Shaping a minibinder for a DUF1145 protein

The target is a DUF1145 domain-containing protein from Myxococcia: MQKQSVWIIWIGSLAAMLLGSGWIETVGRWAFGLTLVAHIVEFIIYRSLFQRAGGSMGHHFVQTLIYGLFHWTPIKERLEAEEVS

The starting design is a 77-residue minibinder: SVEELEEELADVEAGEGILEGIIDILESQLEGVKDSNPDAAFLLTIDIENHESILDAVKDHKEEVKEALEAAEEASN

In silico complex, binder last:
Amino acid sequence: MQKQSVWIIWIGSLAAMLLGSGWIETVGRWAFGLTLVAHIVEFIIYRSLFQRAGGSMGHHFVQTLIYGLFHWTPIKERLEAEEVS
Amino acid sequence: SVEELEEELADVEAGEGILEGIIDILESQLEGVKDSNPDAAFLLTIDIENHESILDAVKDHKEEVKEALEAAEEASN
Repeated sequence: MQKQSVWIIWIGSLAAMLLGSGWIETVGRWAFGLTLVAHIVEFIIYRSLFQRAGGSMGHHFVQTLIYGLFHWTPIKERLEAEEVS
Repeated sequence: SVEELEEELADVEAGEGILEGIIDILESQLEGVKDSNPDAAFLLTIDIENHESILDAVKDHKEEVKEALEAAEEASN
């Protein structure tokens, strides 16, 4: 999965919702809302990872809200590398 | 602690269920537009793939939390 696909989802769903009609508008509303919910769920699930990583929990929230798994995956990999070494 | 890991496992399991429900909704919408609206179908396909990636990662995390919980239970008993 490419990081840019997240922006296709955000921009595509927003455009469909604001500029589309009928089924296109409906698809846009669900895609936008469900992506938002999924990324909030990710933040909740990975909050202990973010606490271990340091930095602001607000920063982690915003980054996870926008980028989802693309934010926390490098953090997890970095922490795992530190534990092995 | 065991209590903290039990809470984390409950949160992860709830999140897993929510993500499965999200994917089911998106797949139903894709089926509804697949043959008649290729732009909506494309958007939904990308969105489903993204949510499946999130769900896969959450399932891996669930197993990690279960393993940590089992280890913590052994240490406390």

The site is mostly helical and largely hydrophobic, with polar target residues such as Thr35, Glu42 and Arg47 among the nonpolar ones. The binder lays two helices against it. All structures and binding effects here come from computation, and none is measured. Each step makes replacements in the best binder so far, called the reference.

Binder Asp47, in the second helix, touches target Ile9 and hydrogen-bonds to Thr35. Does p.Asp47Thr improve binding?

Result: Yes, a predicted improvement, and it is kept. Thr47 instead meets target Ala31, as does binder Leu43. A small neutral side chain probably suits these nonpolar surroundings better than a charge, which is costly to take out of water.

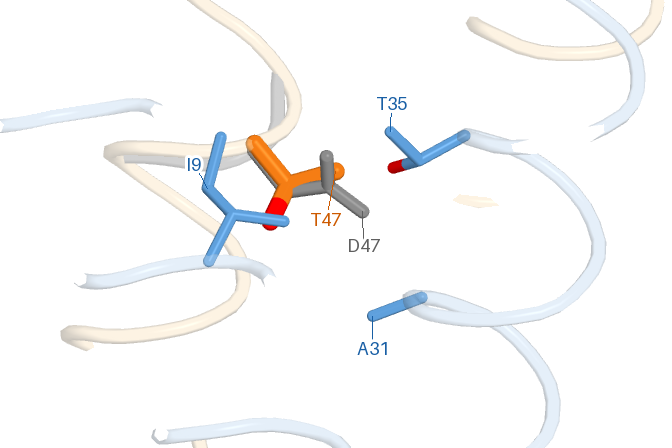
The p.Asp47Thr replacement, with the old side chain gray, the new one orange, and target Ile9, Ala31 and Thr35 blue. Only one of the repeated predictions is pictured each time, with dashes for its possible hydrogen bonds; the description keeps to bonds found in a majority of the models.

Binder Ile18, in the first helix, rests against target Val41. Is p.Ile18Gln affinity-enhancing, affinity-reducing or neutral?

Result: Strongly affinity-reducing, by prediction, so Ile18 stays. The binder cannot be placed reliably, which leaves no new contacts to read. A polar amide is plausibly a poor partner for valine.

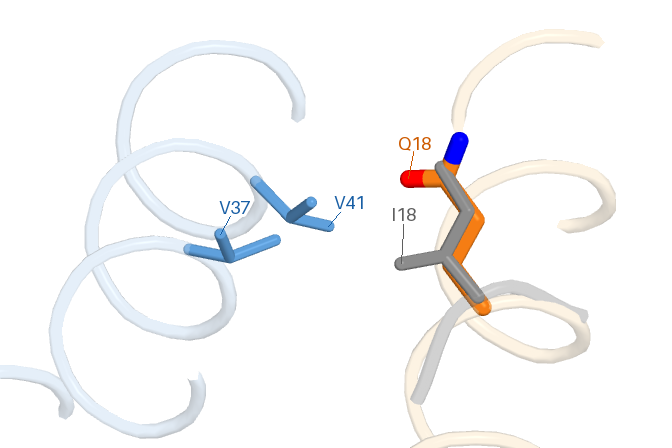
The p.Ile18Gln replacement beside target Val37 and Val41.

Binder His51, in the second helix, hydrogen-bonds to the backbone of target Leu34 and lies against Thr35. Would p.His51Leu bind more weakly than the reference, or more strongly?

Result: More weakly, the prediction says, and His51 stays. Leucine only grazes target Ala38, though binder Leu26 gains contact with target Trp30. The likely cost is the hydrogen bond, which a leucine side chain cannot make.

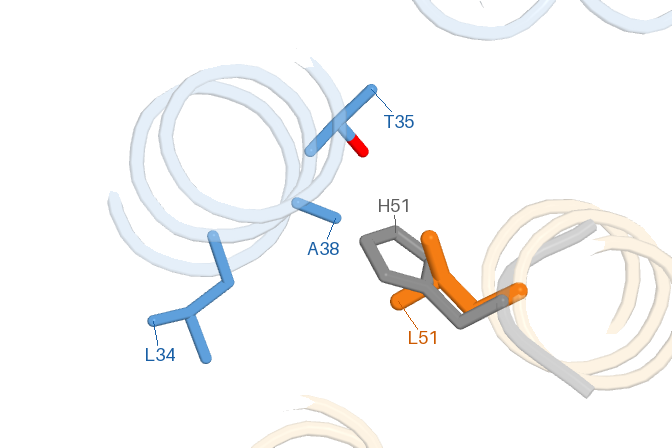
The p.His51Leu replacement with target Leu34, Thr35 and Ala38.

Binder Phe42, in the second helix, just brushes target Ile8. How does p.Phe42Ile compare with the reference?

Result: It is predicted to roughly match the reference and is not kept. Ile42 has no lasting target contact, suggesting that the ring contributes little.

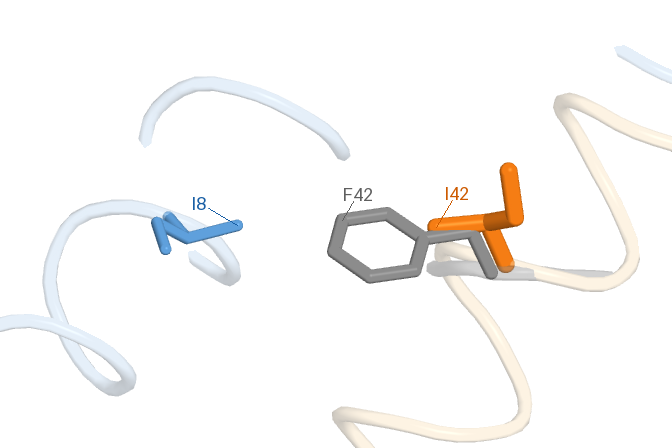
The p.Phe42Ile replacement near target Ile8.

Binder Asp11, in the first helix, forms a salt bridge with target Arg47. Does p.Asp11Glu enhance binding?

Result: No, it reduces predicted binding, and Asp11 stays. Glutamate makes the same bridge, so the contacts do not explain the drop. Its longer, more flexible side chain may be costlier to hold in place.

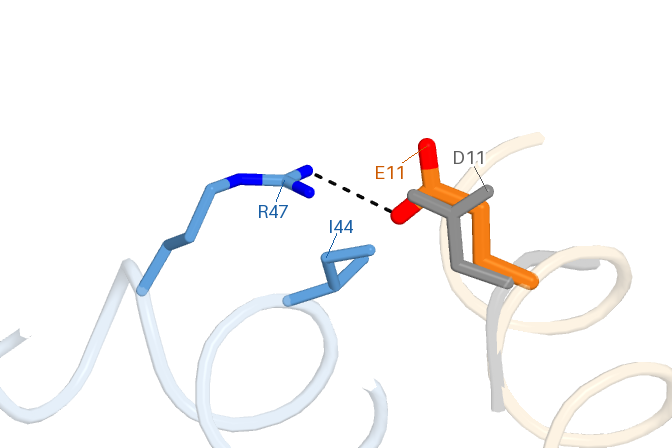
The p.Asp11Glu replacement with target Ile44 and Arg47.

Binder Gly32, late in the first helix, has no consistent partner on the target. Would p.Gly32Gln make the binder lose grip?

Result: No, its modelled grip tightens, and this becomes the reference. Gln32 lies against target Trp23, and binder Ala40 gains contact with target Ile24. The gain probably comes from covering an aromatic surface that glycine cannot reach; glutamine also favors a helix more.

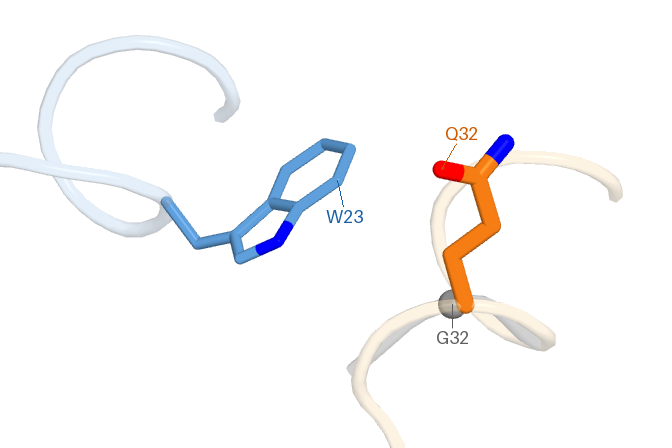
The p.Gly32Gln replacement beside target Trp23.

Binder Gly15, in the first helix, makes glancing contact with target Val41 and Ile45. Does p.Gly15Leu represent an improvement?

Result: No, a large predicted regression, so Gly15 stays. No trustworthy bound arrangement emerges. One inference is that the helix passes too close to the target here to leave room for leucine.

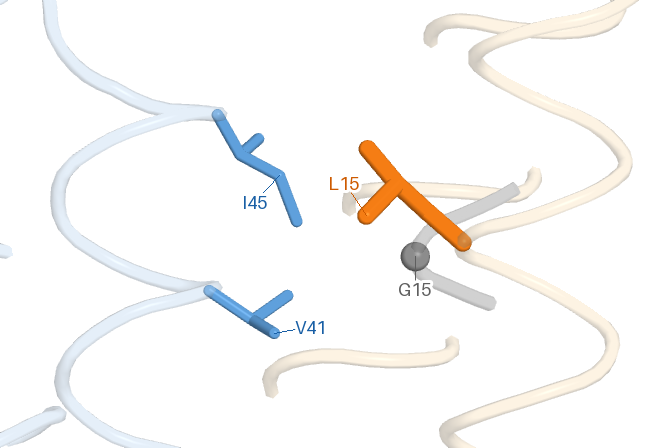
The p.Gly15Leu replacement with target Val41 and Ile45.

Binder Asp39, early in the second helix, skims target Ile24. Should p.Asp39Glu be classed as affinity-enhancing, affinity-reducing or neutral?

Result: Neutral, as computed, and the reference stands. Glu39 has the same charge and the same faint contact, so the added length seems to buy nothing.

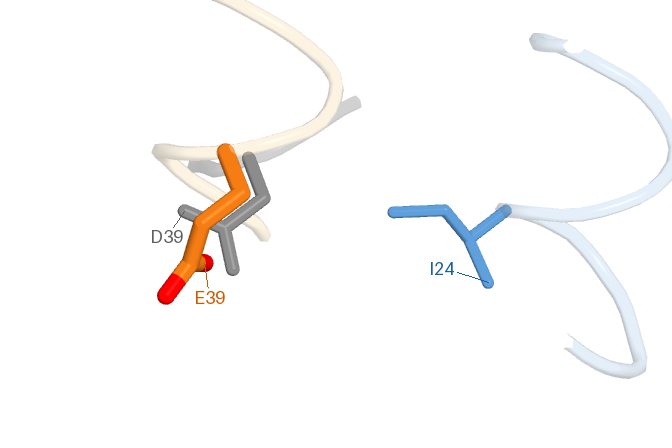
The p.Asp39Glu replacement near target Ile24.

In the binder's second helix, Ser53 lightly touches target Met1 and Leu69, while Ile54 sits against target Glu42 and Leu69. Would p.Ser53Ala/p.Ile54Val bind more weakly or more strongly?

Result: More strongly, by prediction, and both are carried forward. Ala53 still grazes target Leu69, and Val54 keeps isoleucine's partners. Elsewhere, binder Glu8 gains a hydrogen bond to target Ser48, binder Leu19 reaches target Val41, and binder His51 moves its hydrogen bond from the target's Leu34 backbone to Thr35. Binder Leu43 and Thr47 lose contact with target Val27 and Ala31, respectively. The smaller side chains may let the binder settle differently, but neither replacement can be credited alone.

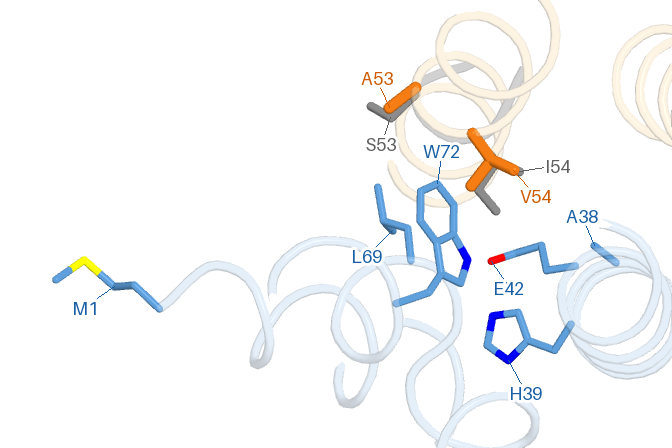
The p.Ser53Ala/p.Ile54Val replacements with target Met1, Ala38, His39, Glu42, Leu69 and Trp72.

Binder Gln29, in the first helix, leans on target Trp30. How does p.Gln29Leu fare against the reference?

Result: It is expected to outperform the reference, and takes its place. Leu29 meets the same tryptophan, and a hydrocarbon side chain probably complements that ring better than an amide does.

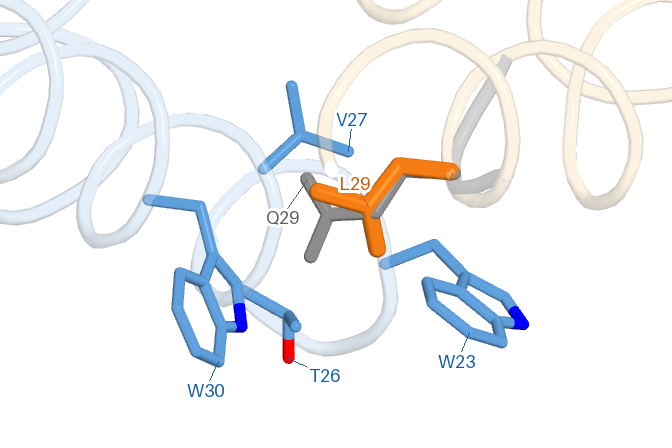
The p.Gln29Leu replacement with target Trp23, Thr26, Val27 and Trp30.

Binder His51 now touches and hydrogen-bonds to target Thr35, and binder Val54 nestles among target Glu42, Leu69 and Trp72. Does p.His51Arg/p.Val54Asn enhance binding?

Result: No, it greatly reduces predicted binding, and neither is kept. Arg51 trades target Thr35 for Ala38. Asn54 hydrogen-bonds to target Glu42 but leaves Leu69 and Trp72. Binder Asn50 gains a hydrogen bond to target Ser5, while binder Ile22 and Val58 lose target Val37 and Tyr46, respectively. The new polar bonds apparently cannot repay the lost packing and histidine bond, though the blame cannot be divided between the replacements.

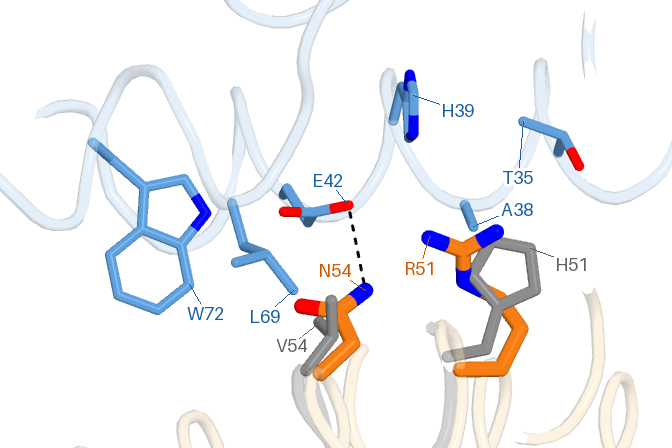
The p.His51Arg/p.Val54Asn replacements with target Thr35, Ala38, His39, Glu42, Leu69 and Trp72.

Binder Leu26, in the first helix, contacts target Leu34. Would p.Leu26Glu loosen the binder's grip?

Result: No, its predicted grip stays about the same, and Leu26 remains. Glu26 still meets target Leu34, perhaps through its carbon stem with the charge left in water. Binder His51 gains target Ala38, while binder Val54 and Val58 lose target Trp72 and Tyr46, respectively.

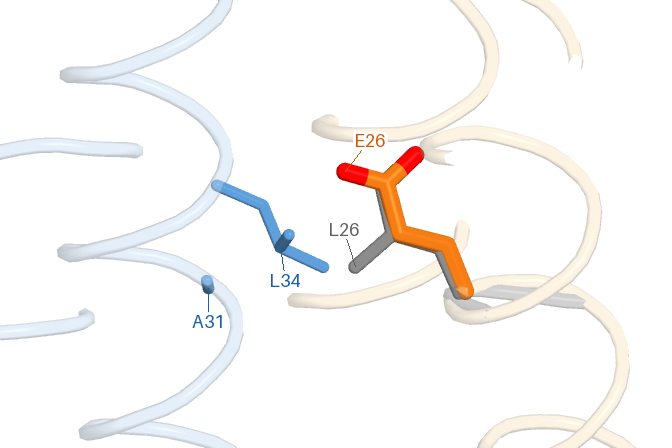
The p.Leu26Glu replacement beside target Ala31 and Leu34.

Binder Asp39 still only skims target Ile24. Does p.Asp39Pro improve binding?

Result: No; predicted binding is neither better nor worse, and the reference stands. Pro39 makes no stable target contact. Proline is probably tolerated because a helix's first turn does not need the backbone hydrogen that it lacks.

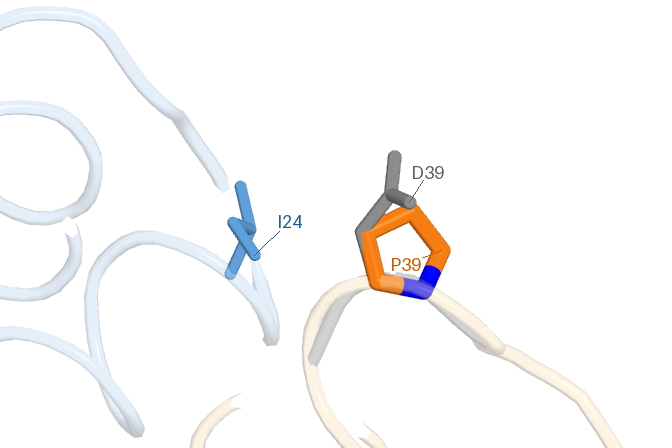
The p.Asp39Pro replacement near target Ile24.

Binder Leu26 touches target Leu34, and binder Asn50, in the second helix, lies against target Met1 and Ile9. Is p.Leu26Glu/p.Asn50Pro affinity-enhancing, affinity-reducing or neutral?

Result: Neutral in the prediction, and not adopted. Glu26 retains target Leu34, while Pro50 only brushes target Ile9 and Leu69. Binder His51 loses its hydrogen bond to target Thr35, but binder Leu43, Thr47 and His51 gain target Val27, Ala31 and Ala38, respectively. These gains may offset the losses, although proline within a helix usually risks a kink.

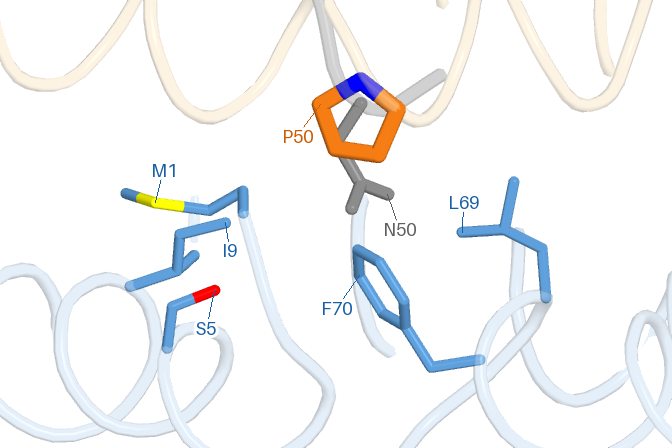
The p.Asn50Pro replacement with target Met1, Ser5, Ile9, Leu69 and Phe70.

Binder Ser36 lies in the loop between the helices, without a regular target partner. Would p.Ser36Thr bind more weakly or more strongly?

Result: Probably neither; computed binding is roughly equal, and Ser36 stays. Threonine likewise finds no partner, which likely explains the indifference.

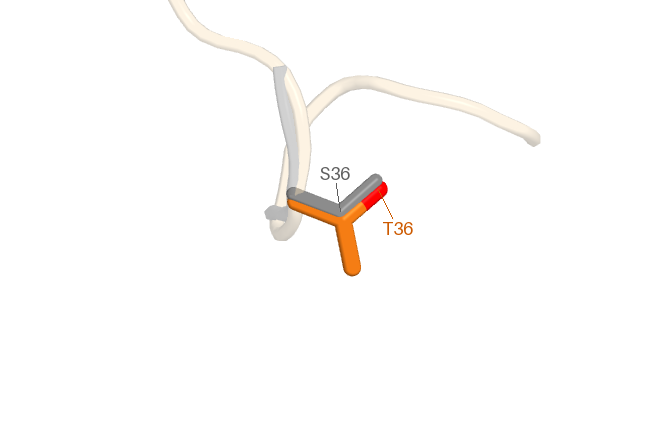
The p.Ser36Thr replacement, with no target residue near enough to draw.

Binder Leu26 adjoins target Leu34, whereas binder Glu70, late in the second helix, has no persistent target contact. How does p.Leu26Glu/p.Glu70Ala compare with the reference?

Result: It is expected to match the reference, which stays. The contacts shift just as with p.Leu26Glu alone, and Ala70 does not engage the target, so position 70 appears to matter little.

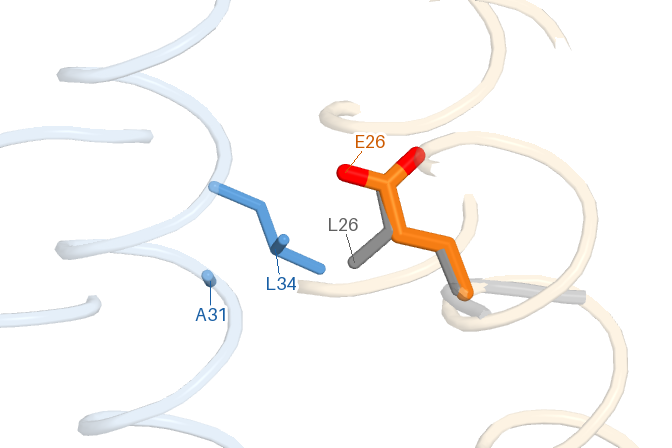
The p.Leu26Glu replacement with target Ala31 and Leu34.

Binder Ala53 is in faint contact with target Met1 and Leu69. Does p.Ala53Ile enhance binding?

Result: No, predicted binding is essentially unaltered, and Ala53 stays. Ile53 makes fuller contact with target Met1, but that residue sits at a possibly mobile chain end and may offer little to hold.

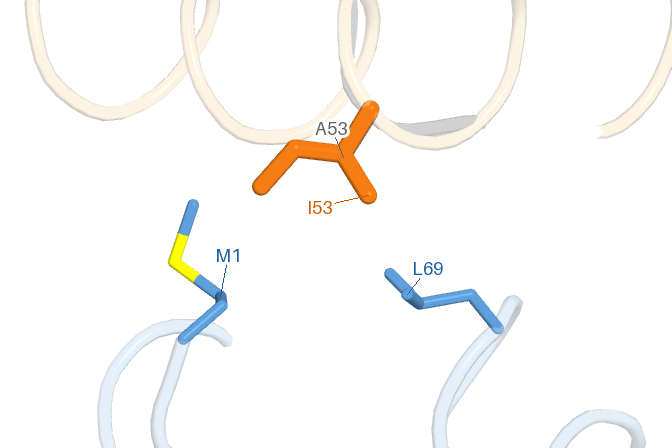
The p.Ala53Ile replacement near target Met1 and Leu69.

The best design overall carries p.Gln29Leu/p.Gly32Gln/p.Asp47Thr/p.Ser53Ala/p.Ile54Val. It is predicted to bind far better than the start, with a confidently modelled interface.

Its sequence is: SVEELEEELADVEAGEGILEGIIDILESLLEQVKDSNPDAAFLLTITIENHEAVLDAVKDHKEEVKEALEAAEEASN

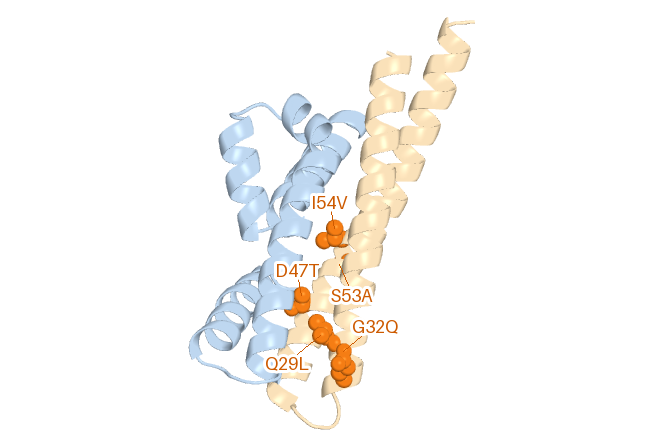
The whole final complex, with the target pale blue, the binder pale orange and side chains that differ from the start as orange spheres.

What, then, does this target want? Along the binder's first helix, the predictions favor a hydrophobic face: Ile18, Leu19, Ile22 and Ile25 cover the target from Val41 to Trp30, and Leu29 does better than glutamine against Trp30. Binder Gln32 and Val33 cover target Trp23.

Along the second helix, they favor neutral threonine over aspartate at 47, a hydrogen-bonding histidine at 51 facing target Thr35, and the small nonpolar pair Ala53 and Val54, with the valine against target Glu42, Leu69 and Trp72. Binder Ala40, Leu43, Leu44, Ile46, Ala57 and Val58 extend the nonpolar surface, though no step tests them. Toward one end of the interface, binder Asp11 pairs with target Arg47, where it is preferred to glutamate, and the untested Glu8 and Glu64 meet target Ser48 and Lys76, respectively.

The predictions argue against bulk at binder position 15, a polar residue at 18, leucine at 51, and arginine at 51 together with asparagine at 54. They are largely indifferent to the replacements tried at 26, 36, 39, 42 and 70.